The starting design was a 71-residue helical minibinder that lay against a hemerythrin-like domain-containing protein from Zhongshania, mainly through its third helix, with support from helix 1 and the following loop.

Starting design: SRERDIDAILQLFERFEDAASLYPEVQAYLRGAREELKRAVRAGLSLDEIYDQADAFIERFRDQLWELIQQ

Target: MQYLLDQLEQDHHRILQMMYSLSNELNHYSNGDNCTKILNILNYIRVYPEIWHHPTEDVLFNQLLSKPSISFKAVNELLKEHPHLEALSVELSGIYQECQSLESPPSHQTLQLSRHYCAKQISHIRAERNIFDAIKQRFNESDWHTVNEQLRANANRNTANNVTAVSLSPTSNDAQ

A model of the two together, with the target as the first chain:
């Protein structure tokens, strides 16, 4: 069933909306503004997209790589970008939370890093469009069965990786 | 195994709950969902039924979080 791809595409639209909203906040940021909107956007990304959307895409991308005649360079690049985007979102969220706690504005460097993150996320999602098209064209019933089994294994993998899981709480996850 | 999969599902929801610390309403929903999954395990529901419930909770919490962020 391709209901999963429809859900992931809806997630892309929502993430893009958040990235456009983030870009707007960054472009109009001035001293005296609070960081609440920026923190809300980053925290949205870190709650659902990073914990569920990225690992789910990783399962799909790895299944696509197992099929003959697939260009592995583009797919492997997307796989590598997930942990990079997650590291950026963690770093930025920590900085803005500290700025809010100390009632100090973010530095120019923080704002530049945030713009970089926003652009990287938009570029990443746009690159995924062609990969999702390839999945739609190439996956048969056996591929979807394997994906479903791997999504269950991914829950197990999250548990194994999550002995010290990354989170907003003191019990944050260690990197893989 | 059944226990390994159940533990992984419950830990996933704990991870969601921890990540949602800035959103108390969503965090409370996720805590309730985890408790409901524990009750399903104790009631003897099949692993397939437990995954179906977990998937439904994830779908609802995703939409709840999105709607909260739009405010």

On binder helix 3, F61, L65, W66 and I69 covered a largely hydrophobic patch formed by target M18, Y44, V47 and Y48, while D48, R62 and D63 made salt bridges to target R152, D11 and R14, respectively. From helix 1, F16 rested on target I51 and W52. All structures and outcomes here were predicted by computation, and none was checked by experiment.

The first binder mutant, R15H+I69L, gave a predicted loss against the starting design. H15 on helix 1 kept the arginine's contact with target I51. L69 on helix 3 still met target N40 and Y44 but no longer M18, so isoleucine's branching may have fitted better, although neither substitution was tried alone.

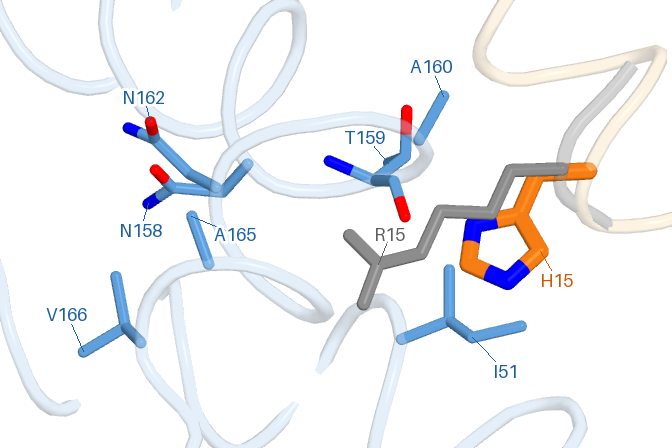
R15H near target I51 and N162, with the old side chain gray, the new one orange and target residues blue. Dashes in these pictures mark polar contacts in a single prediction; some don't hold up in repeat predictions, and the text doesn't count them.

D5W+Y51D also brought a predicted loss. W5 gave an uninvolved helix 1 position contacts with target R152 and A175, and D51 on helix 3 added a salt bridge to R152, against which the tyrosine had only packed. However, the binder shifted and its L22 left target N43, which may have offset the additions.

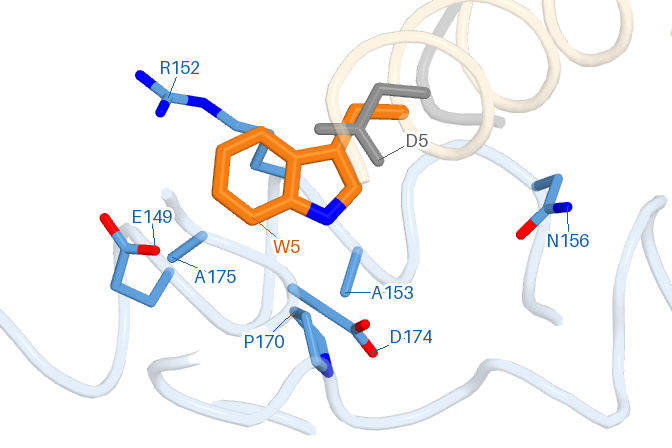
D5W beside target R152 and A175.

With F16I+L22G, the result was a predicted loss. I16 touched target I51 but no longer W52, and glycine removed the loop's packing against target N43. Smaller side chains probably left this surface less well covered, despite a new hydrogen bond from binder Q70 to target Q17.

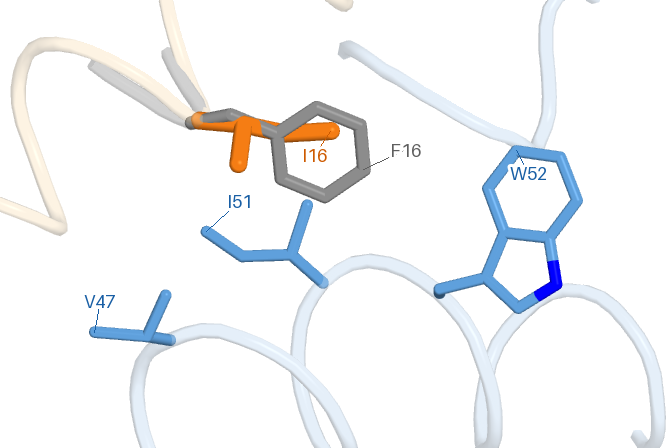
F16I with target V47, I51 and W52.

R15Q+E59R produced a predicted loss. Q15 stayed on target I51, but R59 on helix 3 gave up the glutamate's hydrogen bond and packing with target Y3 and only grazed Q7. The binder moved, taking its I58 off target W52, so the charge reversal may have unsettled this stretch of helix.

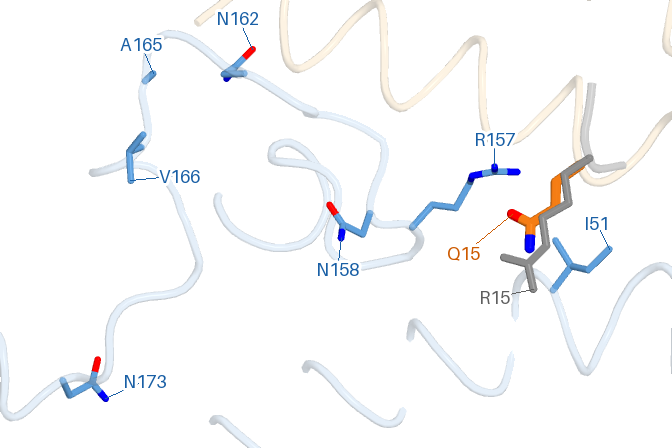
R15Q near target I51, R157 and N162.

F16R+L22M came out as a predicted loss. The binder adopted a different pose, in which R16 hydrogen-bonded to target Q7 and Y48 and kept W52 but left I51, while M22 lacked the leucine's contact with target N43. A charged group probably suited the phenylalanine's hydrophobic site poorly.

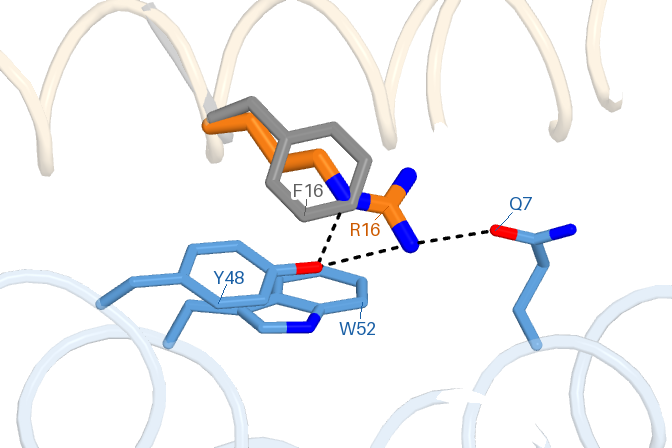
F16R with target Q7, Y48 and W52, the old binder superposed on the new pose.

I58R+R62N, both on helix 3, delivered a predicted gain and became the running best. R58 kept the isoleucine's contact with target W52 and added packing and a hydrogen bond to Y48; arginine can lie along aromatic rings while bonding through its tip. N62 stayed against target Y48, exchanged the D11 salt bridge for a hydrogen bond to Y44, and removed a positive charge near target R14. Either substitution could have been responsible.

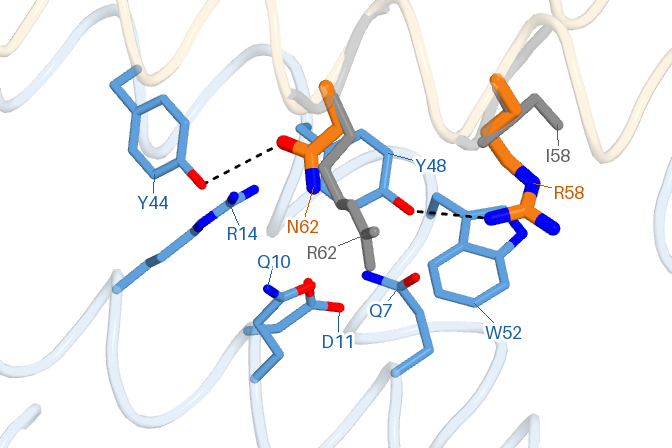
I58R+R62N among target D11, R14, Y44, Y48 and W52.

On that background, Q11A+R58M caused a large predicted loss. On helix 1, A11 barely reached target T159, to which the glutamine had hydrogen-bonded, and binder A8 left target N156. M58 still lay against target Y48 and W52 but lacked the hydrogen bond to Y48. Polar contacts therefore seemed to matter at one or both positions.

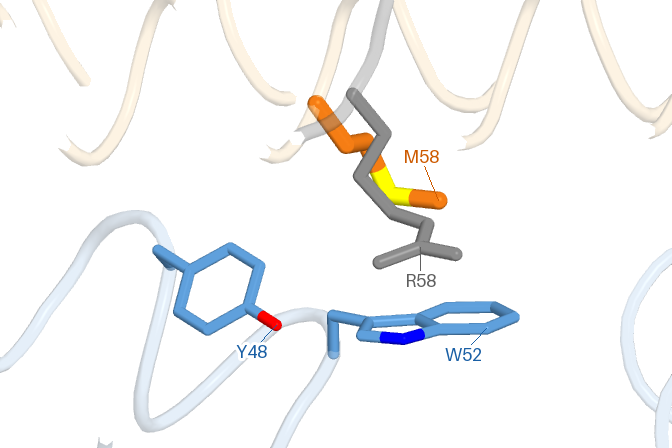
R58M against target Y48 and W52.

R15K+W66F yielded a predicted gain and was carried forward. K15 retained target I51 but not N162, and F66 met the same target residues as the tryptophan: R14, Q17, M18 and Y44. These local contacts did not explain the gain, though new hydrogen bonds from binder Y23 to target N43 and from binder N62 to target D11 suggested better seating.

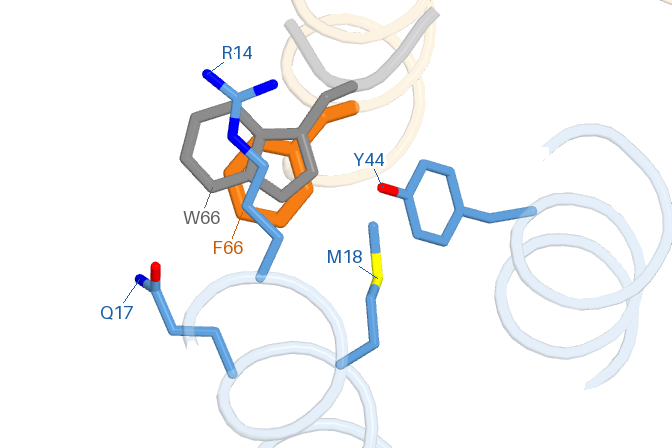
W66F among target R14, Q17, M18 and Y44.

Restoring two original residues with N62R+F66W left the prediction essentially unchanged, and the running best stood. R62 hydrogen-bonded to target Q7 instead of D11 and Y44 and again sat near the like-charged R14, while W66 kept the phenylalanine's partners. Since this mutant differed from the start only by R15K+I58R, that pair appeared sufficient for the progress so far.

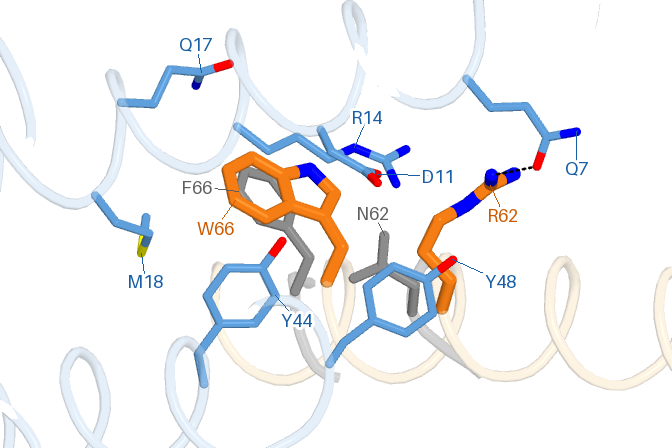
N62R+F66W with target Q7, D11, R14, M18 and Y44.

F66M+Q70D led to a large predicted loss. M66 reached the same target residues as the ring it replaced. Near the end of helix 3, D70 lost the backbone hydrogen bond that Q70 had made with target K37, and binder N62 lost its bond to target D11. The missing aromatic surface, the missing bonds or both may have been the cause.

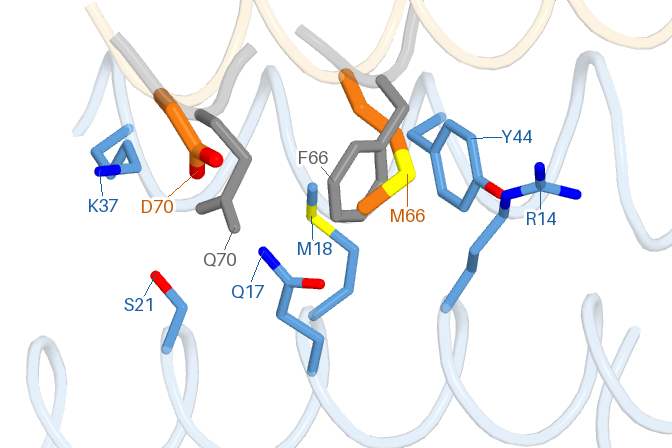
F66M+Q70D near target R14, Q17, M18, K37 and Y44.

For F16K+D55L, the predicted loss was large. F16 had nestled against target Y48, I51 and W52, whereas D55 on helix 3 had no consistent partner. The mutant could not be placed reliably, so its contacts were unknown, but a charge at the hydrophobic site was a plausible cause, as with F16R.

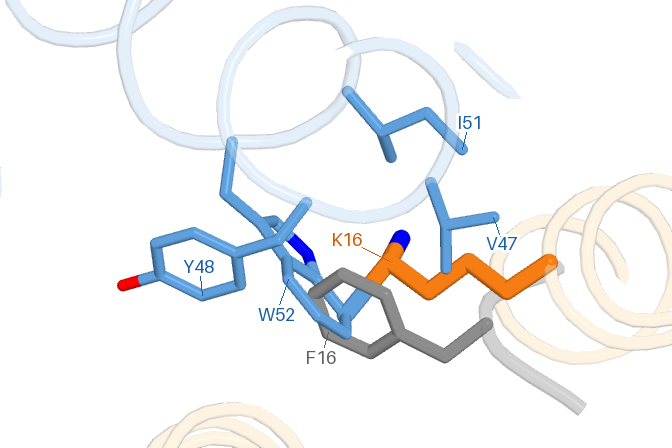
F16K beside target V47, Y48, I51 and W52.

N62R+F66Y made no appreciable predicted difference and was not kept. The pose shifted, R62 again bonded to target Q7 in place of D11 and Y44, and Y66 held target R14, M18 and Y44 but not Q17. Position 66 thus appeared to accept several aromatic side chains.

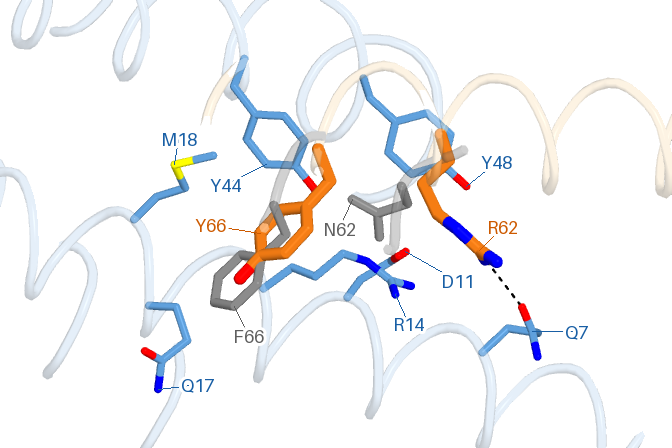
N62R+F66Y with target Q7, R14, M18, Y44 and Y48.

E59D+L65R resulted in a large predicted loss. E59 had touched target Q7 and L65 had sat on target Y44 and V47, but no dependable binding mode emerged for the mutant. Arginine in the middle of the hydrophobic patch was the likelier problem, though shortening the acid at 59 may have contributed.

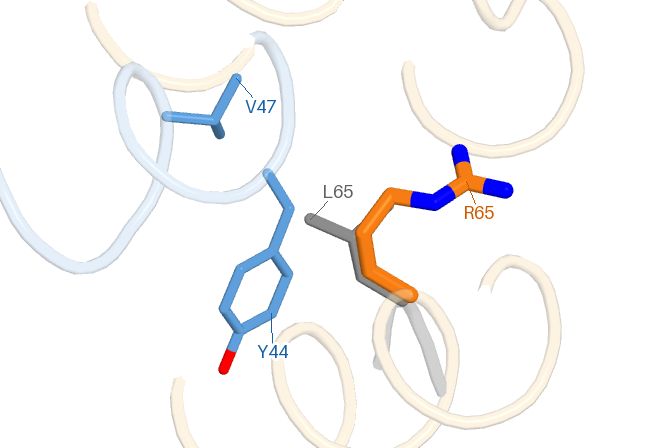
L65R beside target Y44 and V47.

A8N+L22A gave a predicted gain and became the running best. Where A8 on helix 1 had simply touched target A155, N8 hydrogen-bonded to the backbone of target R152 and A153, a role well suited to a short amide. A22 only brushed target N43, as the leucine had by then. The contacts pointed toward N8, but its effect was not isolated.

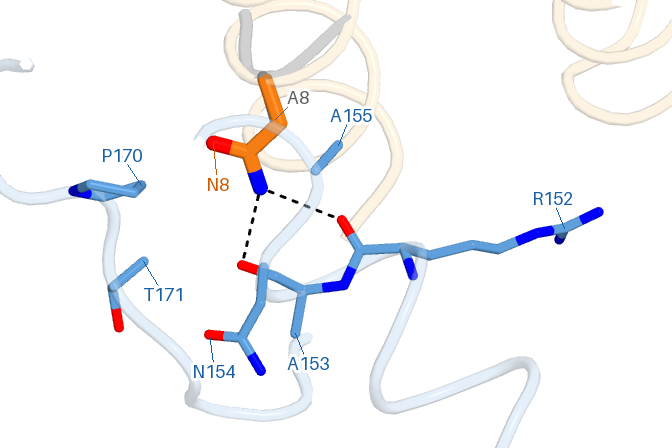
A8N near target R152, A153 and A155, the old binder superposed on the new pose.

S21G+D55E was neutral in the prediction and was not adopted. Loop position 21 had no lasting target contact as serine or glycine. The longer E55 reached target Y3 and hydrogen-bonded to Q7, contacts the aspartate had lacked, yet the mutant showed no net benefit.

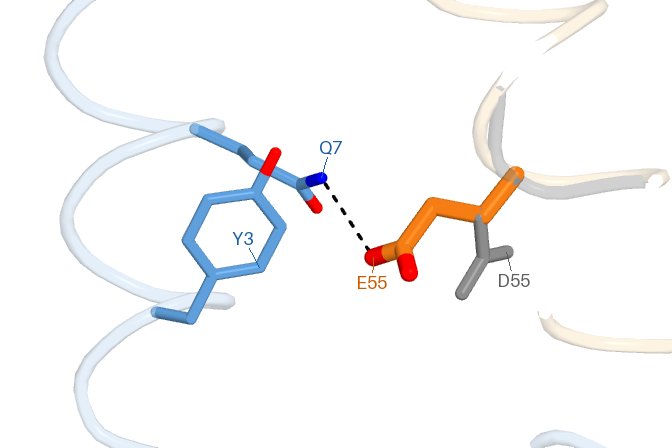
D55E with target Y3 and Q7.

The best design overall was A8N+R15K+L22A+I58R+R62N+W66F, a large predicted gain over the start, with a confidently modelled interface.

Final design: SRERDIDNILQLFEKFEDAASAYPEVQAYLRGAREELKRAVRAGLSLDEIYDQADAFRERFNDQLFELIQQ

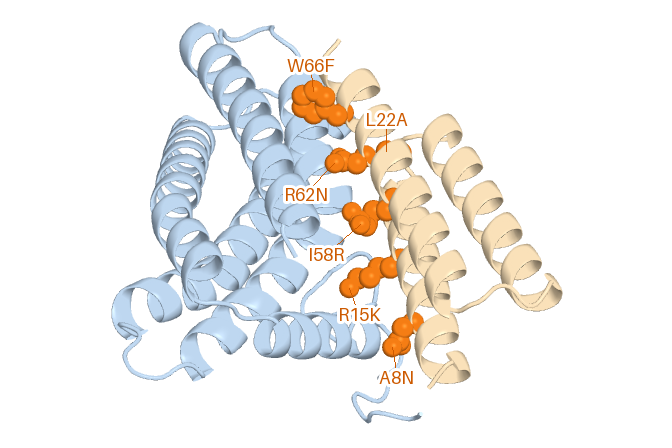
The final complex, with the target pale blue, the binder pale orange and side chains that differ from the start as orange spheres.

Taken together, the predictions favored a hydrophobic center: binder F16 on target Y48, I51 and W52, L65 on target Y44 and V47, and an aromatic ring at 66 over target R14, M18 and Y44, supported by binder F61 and I69. Around it they favored polar side chains, with R58 packing against and hydrogen-bonding to target Y48, N8 bonding to the target backbone at R152 and A153, Q11 to target N156, and E59 to target Y3 and Q7. Binder N62 linked target D11 and Y44, although arginine was tolerated there. Binder Y23, D48 and D63 supplied further polar contacts but were never varied.

The predictions disfavored mutants with a positive charge at binder position 16 or 65, a nonaromatic residue at 16 or 66, or lost hydrogen bonds at 11, 58, 59 or 70, and extra peripheral contacts did not guarantee a gain. Because substitutions came in pairs, these preferences for individual positions remained inferences.